# Fitting an antibody to the strands and loops of RsfS

An exposed protein sheet poses a mixed chemical problem: its aromatic and aliphatic side chains invite a nonpolar cover, while nearby backbone groups and charges need polar partners wherever water is displaced. The site considered here, on ribosomal silencing factor RsfS from Flavobacteriales, combined two strand tryptophans with flanking loops, helices and charged residues.

Target sequence: MNPITPPPTEALTQAIVEGLDSLKAHDIVSLDLRPLTHAIASTFVIASGTSRTQVEALARSVEATTTTTLNERPWGVHGLRGGEWVILDYSDVVVHIFHDESRAHYALEELWGDAPAQHHKAQENA

Starting antibody Fv: VH: EVQLVQSGAEVKKPGASVKVSCKASGYTYTGDTIHWVRQAPGQGLEWIGGIDPGSGVTKYRRKFQGRVTMTADTSTSTVYMELSSLRSEDTAVYYCTRLFFEDFLFFFDYWGQGTLVTVSS VL: DVQVTQSPSSLSASVGDRVTITCRSSQSIKNIFGIKFLSWYLHKPGKAPQLLIYGESTRASGVPDRFSGSGSGTDFTLTISSLQPEDFATYYCLQIDLLLSTFGQGTKVEIK

Structure prediction before any mutation:
Amino acid sequence: MNPITPPPTEALTQAIVEGLDSLKAHDIVSLDLRPLTHAIASTFVIASGTSRTQVEALARSVEATTTTTLNERPWGVHGLRGGEWVILDYSDVVVHIFHDESRAHYALEELWGDAPAQHHKAQENA
Amino acid sequence: EVQLVQSGAEVKKPGASVKVSCKASGYTYTGDTIHWVRQAPGQGLEWIGGIDPGSGVTKYRRKFQGRVTMTADTSTSTVYMELSSLRSEDTAVYYCTRLFFEDFLFFFDYWGQGTLVTVSS
Amino acid sequence: DVQVTQSPSSLSASVGDRVTITCRSSQSIKNIFGIKFLSWYLHKPGKAPQLLIYGESTRASGVPDRFSGSGSGTDFTLTISSLQPEDFATYYCLQIDLLLSTFGQGTKVEIK
Repeated sequence: MNPITPPPTEALTQAIVEGLDSLKAHDIVSLDLRPLTHAIASTFVIASGTSRTQVEALARSVEATTTTTLNERPWGVHGLRGGEWVILDYSDVVVHIFHDESRAHYALEELWGDAPAQHHKAQENA
Repeated sequence: EVQLVQSGAEVKKPGASVKVSCKASGYTYTGDTIHWVRQAPGQGLEWIGGIDPGSGVTKYRRKFQGRVTMTADTSTSTVYMELSSLRSEDTAVYYCTRLFFEDFLFFFDYWGQGTLVTVSS
Repeated sequence: DVQVTQSPSSLSASVGDRVTITCRSSQSIKNIFGIKFLSWYLHKPGKAPQLLIYGESTRASGVPDRFSGSGSGTDFTLTISSLQPEDFATYYCLQIDLLLSTFGQGTKVEIK
């Protein structure tokens, strides 16, 4: 097998969105940070869950999906214990999974409002 | 209670390598990364890099790229830092520490006791 | 890369003095919360660093009330309201972002 090449940011973002959607995250948004001069990553993916248990499950689903489809694991996963805000750091792509109340409080999309945004349609699975 | 226990002091010659261990106990793995920080005599604290023990993914400060390797053994809850091509200026106390995230904040909450690495002819 | 600069590099003060140490980020990384991930550590020779303040202003458990932290924009401050003999140490601020952690260069506090 030849050396493994990292997947493009778009492929990683798509796998992340699939992991979020499979457990019915809502308000899934990706922000393209590449046009911004001081961005620490190329892309943020932001989503919400309705409970702390769902937020933890969403994080696990994202990690499982990126692992199984792309053999990609995050550099760090933070906030699982609390379940109010979980970060999965894939370096170039950073995933933010919020409990609903936390997302409204921090207004992350407003802070990065100059970034081009893509709103991802929820998948109907039930 | 969380404890980080490091391996003992090392004396090395220039050009050699050193591998320092950091064993976590009282610590349930849930995505906390382990970082390494050193202090050379007369110098400040210097962040070297970190590792996610679960994924094995690492990040290193550019200065150390190519000379440092961090690995993890999740079965023993131990992380390792190996520094190669040692020079006298690598003489320092090396600390491992846990990066904790709670209540929307990051901080280093627990530190190992430190490992003195001396590089001399 | 973000640079974190402390001021002063060293100071001498008497017991009872009010001491202020400043930490300045060279570039604002947009804080994804509107809050800087900044913490303060005390370091004495022969001992592990000790967390004093996290989240800019929250005292860690067991840290005396004389230590306080504050911040505005790119500037953050550690204040010791009444310096005690045991406060002789080097103080570091730390800015943590998702990609790397950056210490300030340290402020050595010497008791006259």

All structures and binding outcomes here came from computation, not from experiment. HC and LC mark the antibody's heavy and light chains, and residues without either label belong to RsfS. Numbering is sequential along each chain.

Initially, CDR-H2 lay against target Arg73 through Gly76, CDR-H3 placed phenylalanines around His78, Trp85 and Ile87, and the light chain reached Ile40, Phe44, Trp85 and Val94. Each variant was built from and compared with the parent, the best design up to that point.

## The aromatic surfaces around Trp75 and Trp85

HC p.Phe101Tyr, in CDR-H3, ranked worse than the parent. The phenylalanine had rested against His78, Gly79, Trp85 and Ile87. An added hydroxyl may have suited this largely nonpolar patch poorly, but the variant could not be placed reliably on the target.

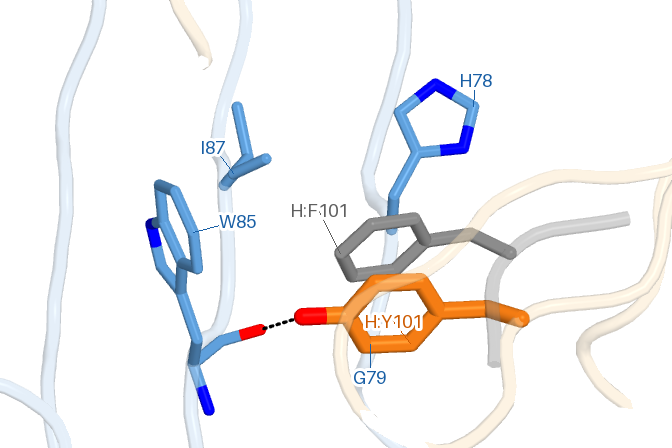
HC p.Phe101Tyr is shown with the old side chain gray, the new one orange, and target His78, Gly79, Trp85 and Ile87 blue. Throughout, dashed lines are the polar contacts of just the one model drawn; the discussion ignores those that don't recur across predictions.

With HC p.Asp52Asn/LC p.Phe33Leu, predicted binding was stronger, and this variant became the parent. In CDR-H2, the aspartate had leaned on Trp75 and Gly76, whereas the asparagine hydrogen-bonded to the Trp75 backbone. An amide can donate hydrogen bonds, which a carboxylate cannot. In CDR-L1, leucine preserved the contacts with Trp85 and Tyr106.

Elsewhere, HC Thr33 met Trp75 and HC Arg98 moved away from the like-charged Arg81, while HC Phe100 lost Arg81 and HC Phe101 lost Trp85. The new bond plausibly helped, but neither replacement was tested alone.

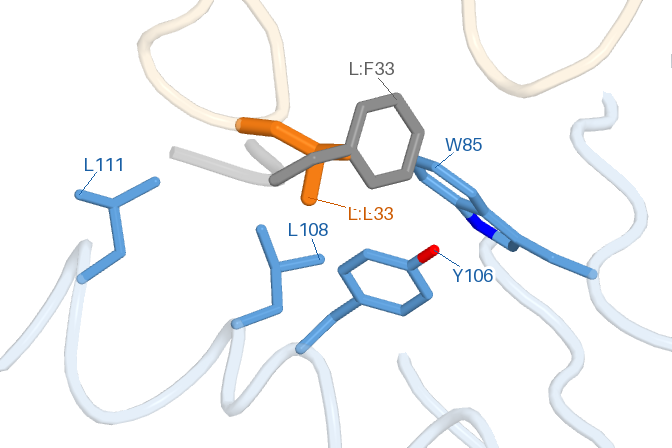
LC p.Phe33Leu is shown beside target Trp85, Tyr106, Leu108 and Leu111.

The calculation disfavored HC p.Thr58Ala/HC p.Phe101Val. The CDR-H2 threonine had only grazed Trp75, while the phenylalanine had covered His78, Gly79 and Ile87. No dependable model of the complex emerged. Together with the tyrosine result, this suggested a specific fit for phenylalanine, although the alanine may also have contributed.

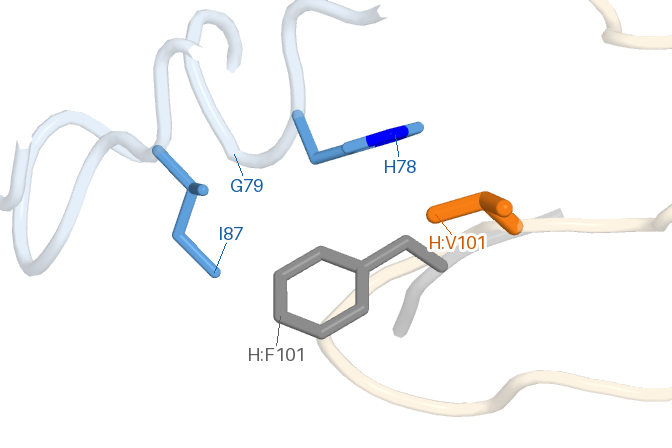
HC p.Phe101Val appears with target His78, Gly79 and Ile87.

Predicted affinity rose with HC p.Thr33Asn/LC p.Leu99Thr, and both replacements were carried forward. In CDR-H1, simple contact with Trp75 gave way to a hydrogen bond to its backbone. In CDR-L3, threonine only brushed Ile40, where leucine had sat closely. HC Asn52 also gained a bond to the Pro74 backbone and contact with Trp75, and the LC Leu98 backbone bonded to Trp75. This network probably outweighed the lost packing, though the credit belonged to the pair.

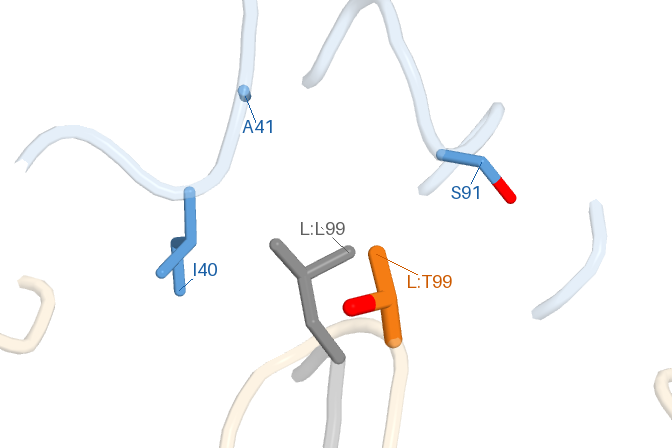
LC p.Leu99Thr is drawn with target Ile40, Ala41 and Ser91.

## CDR-L1 by the helices and CDR-H2 by the sheet

LC p.Lys30Tyr/LC p.Leu33Phe ranked about level with the parent, which was retained. The lysine had skimmed Leu111, and tyrosine found no lasting partner. The restored phenylalanine reached His96 and Leu108 as well as Trp85, but HC Asn52 lost its packing against Trp75. Gains and losses may have cancelled.

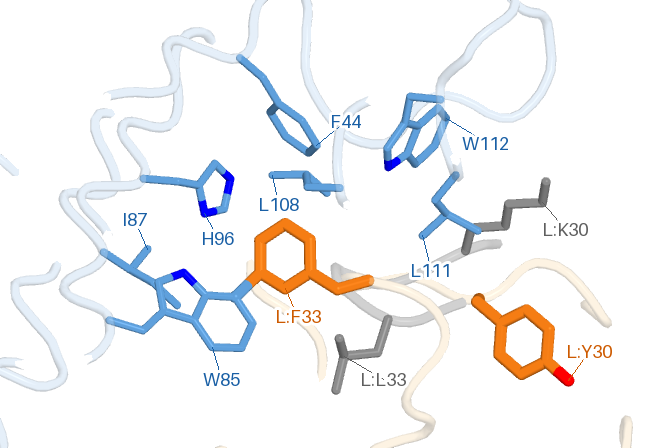
LC p.Lys30Tyr/LC p.Leu33Phe is shown with target residues including Trp85, His96, Leu108 and Leu111.

For HC p.Lys59Ser/LC p.Gly34Ile, predicted binding was weaker. The short CDR-H2 serine still touched Trp75 but lacked the lysine's hydrogen bond to Ser91. In CDR-L1, isoleucine made no stable contact where glycine had grazed Leu111. HC Asn52 lost its bond to Pro74, and the two missing bonds may have cost more than HC Phe106 gained by meeting Ile87.

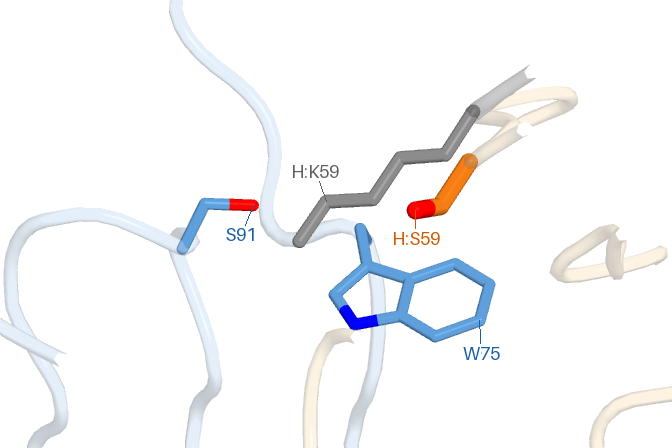
HC p.Lys59Ser appears beside target Trp75 and Ser91.

HC p.Gly50Asp/HC p.Val57Ile, both in CDR-H2, ranked far worse. The glycine had lain at the fringe of Trp75, and the valine against Arg73, Pro74 and Trp75. Without a trustworthy bound structure, the cause remained uncertain. Stripping water from a carboxylate beside the tryptophan could have been costly, but a poor isoleucine fit was also possible.

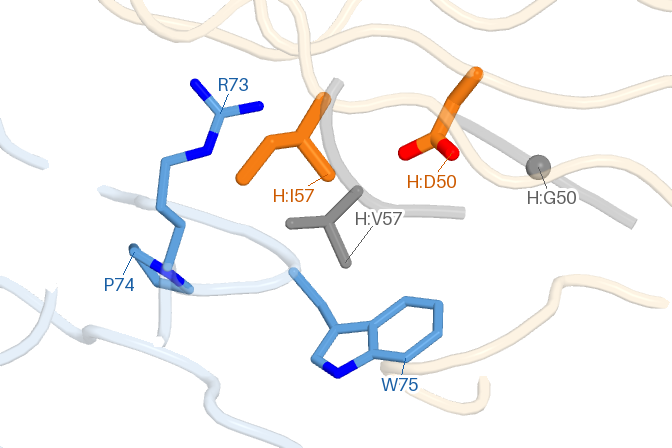
HC p.Gly50Asp/HC p.Val57Ile is drawn with target Arg73, Pro74 and Trp75.

LC p.Ile32Pro left predicted affinity essentially unchanged and was not kept. In this parent, the CDR-L1 isoleucine made only glancing contact with Leu108, Leu111 and Trp112. Proline still brushed both leucines, so there was apparently little to lose.

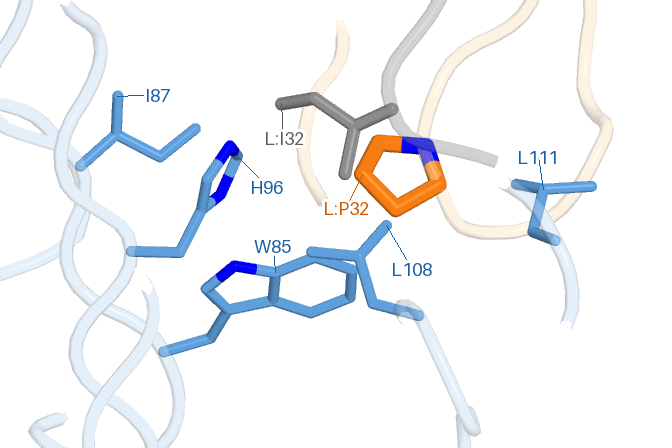
LC p.Ile32Pro is shown with target Trp85, Ile87, His96, Leu108 and Leu111.

## CDR-L3 and the Ile40 loop

Predicted affinity fell with LC p.Lys30Glu/LC p.Asp97Glu. The CDR-L1 glutamate lost the lysine's faint contact with Leu111, and the CDR-L3 glutamate sat more loosely against Ile40 than aspartate had. The bond from the LC Leu98 backbone to Trp75 also disappeared. A disturbed CDR-L3 or the more negative net charge might have been responsible.

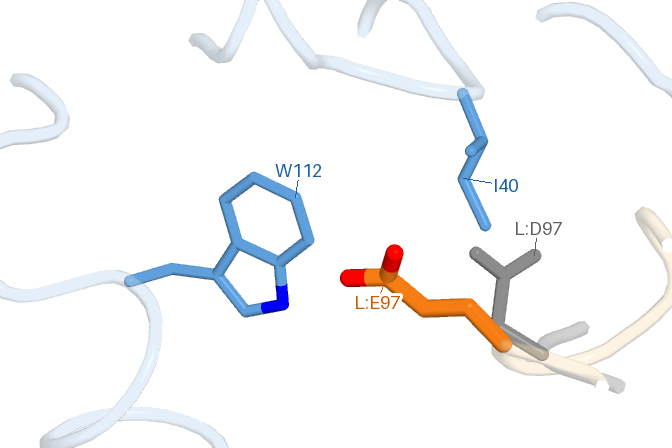
LC p.Asp97Glu appears with target Ile40 and Trp112, with the old binder overlaid on the new pose.

HC p.Phe106Pro/LC p.Leu98Val was disfavored by the calculation. In CDR-H3, proline gave up the ring's contact with His78. In CDR-L3, valine kept Ile40 but lost Val94 and the backbone bond to Trp75. HC Asn52 also lost its Pro74 bond, and HC Phe101 parted from Ile87. Both new residues were smaller and more conformationally restrictive, which may have unsettled their neighbors.

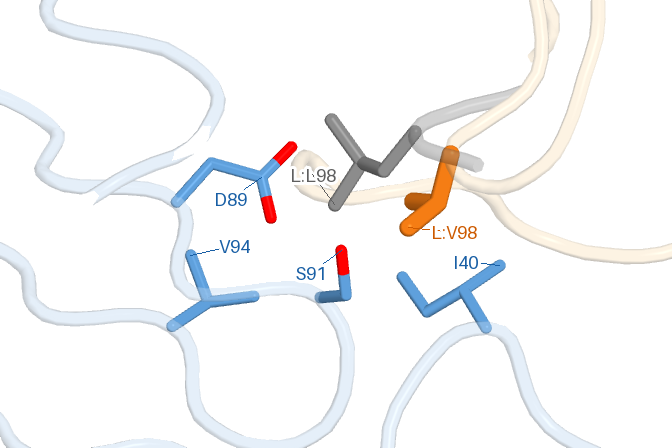
LC p.Leu98Val is drawn with target Ile40, Asp89, Ser91 and Val94.

## Across the sheet and its borders

HC p.Val57Leu made no clear difference to predicted binding, so the parent stayed. Leucine held Arg73 and Trp75 but not Pro74, and the LC Leu98 backbone bond to Trp75 vanished. Losing that bond was evidently not always enough to lower the ranking.

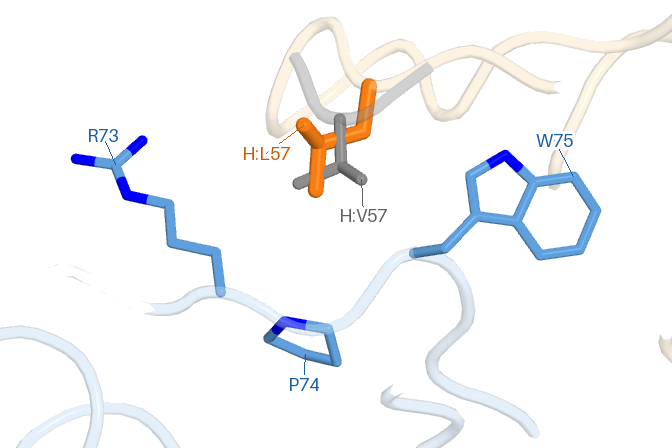
HC p.Val57Leu is shown beside target Arg73, Pro74 and Trp75.

HC p.Phe104Gly ranked better and became the parent. The CDR-H3 ring had pressed against Trp85 and Tyr106, which glycine scarcely reached, but HC Phe101 regained contact with Trp85. Removing bulk or adding flexibility may have let the loop settle more favorably. Here the predicted gain could be assigned to a single replacement.

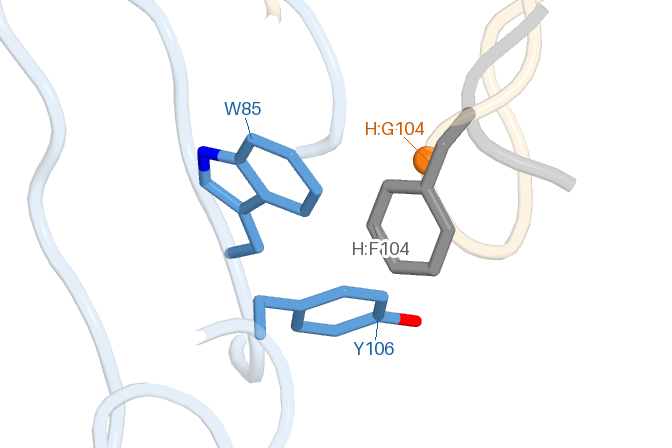
HC p.Phe104Gly appears with target Trp85 and Tyr106.

The calculation neither favored nor disfavored HC p.Gly50Tyr, and glycine was retained. Tyrosine added a light touch on Asp89 to that on Trp75. Meanwhile, HC His35 lost Trp75, HC Val57 lost Arg73 and HC Asn52 lost its Pro74 bond. The contacts did not explain this tolerance, but it argued against size alone as the trouble with the earlier aspartate.

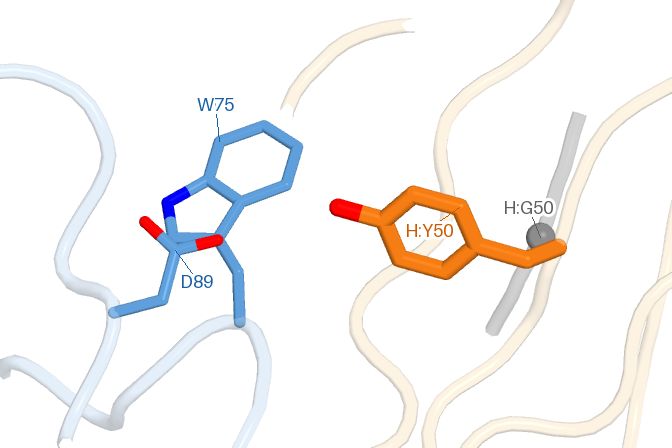
HC p.Gly50Tyr is drawn with target Trp75 and Asp89.

With LC p.Ile32Ser, predicted affinity held roughly steady, and the parent stood. By now the isoleucine lay against Ile40 and Phe44, with its backbone hydrogen-bonded to Trp112. Serine lost only Phe44, suggesting that the backbone interaction mattered more than a large side chain.

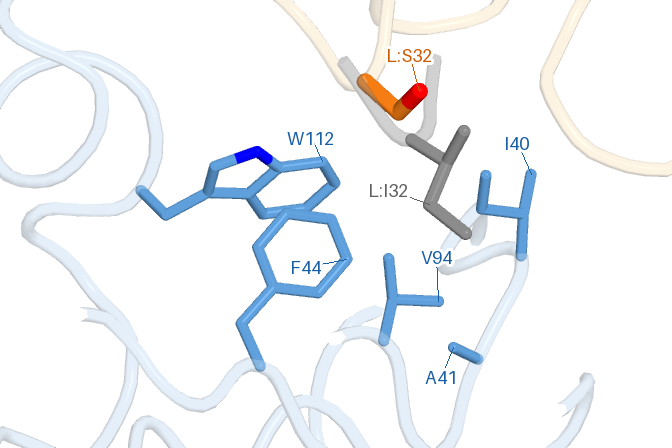
LC p.Ile32Ser is shown with target Ile40, Ala41, Phe44, Val94 and Trp112.

HC p.Phe106Leu/LC p.Ile32Pro gave weaker predicted binding. Leucine kept His78 but lost Ile87, while proline lost Ile40, Phe44 and the bond to Trp112. Proline restricts the backbone and lacks an amide hydrogen, which may have mattered more now that this position was engaged. Its effect could not be separated from the leucine's.

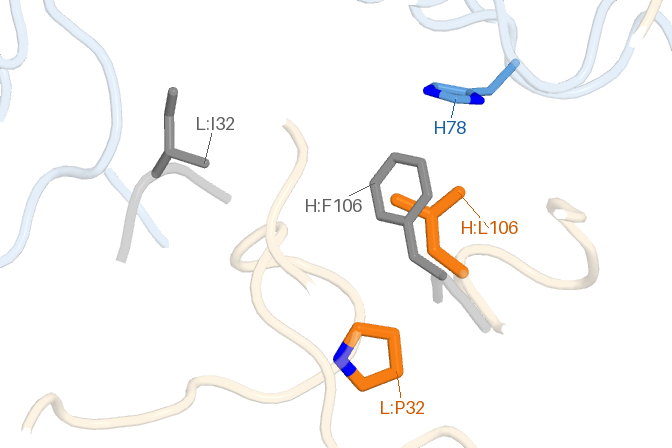
HC p.Phe106Leu/LC p.Ile32Pro appears with target His78, with the old binder overlaid on the new pose.

HC p.Ser55Asp, in CDR-H2, ranked much like the parent and was not adopted. Aspartate stayed against Arg73, lost the serine's bond to the Pro74 backbone and approached the like-charged Glu63. Attraction to the arginine might have compensated, although no salt bridge was modelled.

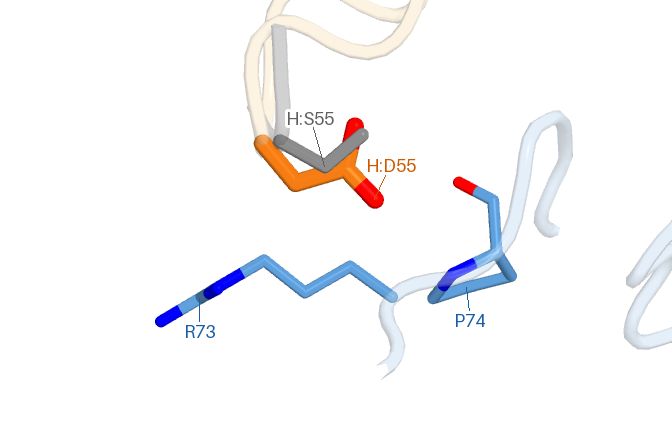
HC p.Ser55Asp is drawn beside target Arg73 and Pro74.

## The whole interface

The best design carried HC p.Thr33Asn/HC p.Asp52Asn/HC p.Phe104Gly/LC p.Phe33Leu/LC p.Leu99Thr. It ranked far better than the start, and its interface was predicted with moderate confidence. Target Arg81 formed a salt bridge with HC Asp32 but again lay near HC Arg98, so that possible repulsion remained.

Final sequence: VH: EVQLVQSGAEVKKPGASVKVSCKASGYTYTGDNIHWVRQAPGQGLEWIGGINPGSGVTKYRRKFQGRVTMTADTSTSTVYMELSSLRSEDTAVYYCTRLFFEDGLFFFDYWGQGTLVTVSS VL: DVQVTQSPSSLSASVGDRVTITCRSSQSIKNILGIKFLSWYLHKPGKAPQLLIYGESTRASGVPDRFSGSGSGTDFTLTISSLQPEDFATYYCLQIDLTLSTFGQGTKVEIK

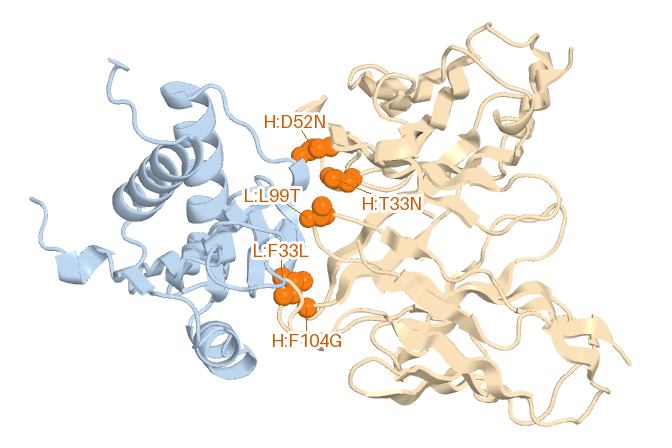
The final complex is shown with RsfS pale blue, the antibody pale orange, and side chains that differ from the start as orange spheres.

The predictions favored neutral amides at HC 33 and HC 52, able to hydrogen-bond to the target backbone around Pro74 and Trp75, although each arrived with a second replacement. Around them, the preferred arrangement had an aliphatic residue at HC 57, HC Lys59 reaching Ser91, and LC Leu98 against Val94. On the His78, Trp85 and Ile87 patch, the calculation favored phenylalanines at HC 101 and HC 106, with glycine at HC 104. Leucine sufficed at LC 33, and either isoleucine or serine at LC 32 preserved the backbone bond to Trp112.

The predictions argued against tyrosine at HC 101. From paired replacements, they also cautioned against shrinking HC 59, HC 101, HC 106 or LC 98, placing aspartate at HC 50 or glutamates at LC 30 and LC 97, and using proline where the backbone was engaged. Overall, they favored polar partners for the target's exposed backbone and a few well-seated rings over additional aromatic bulk.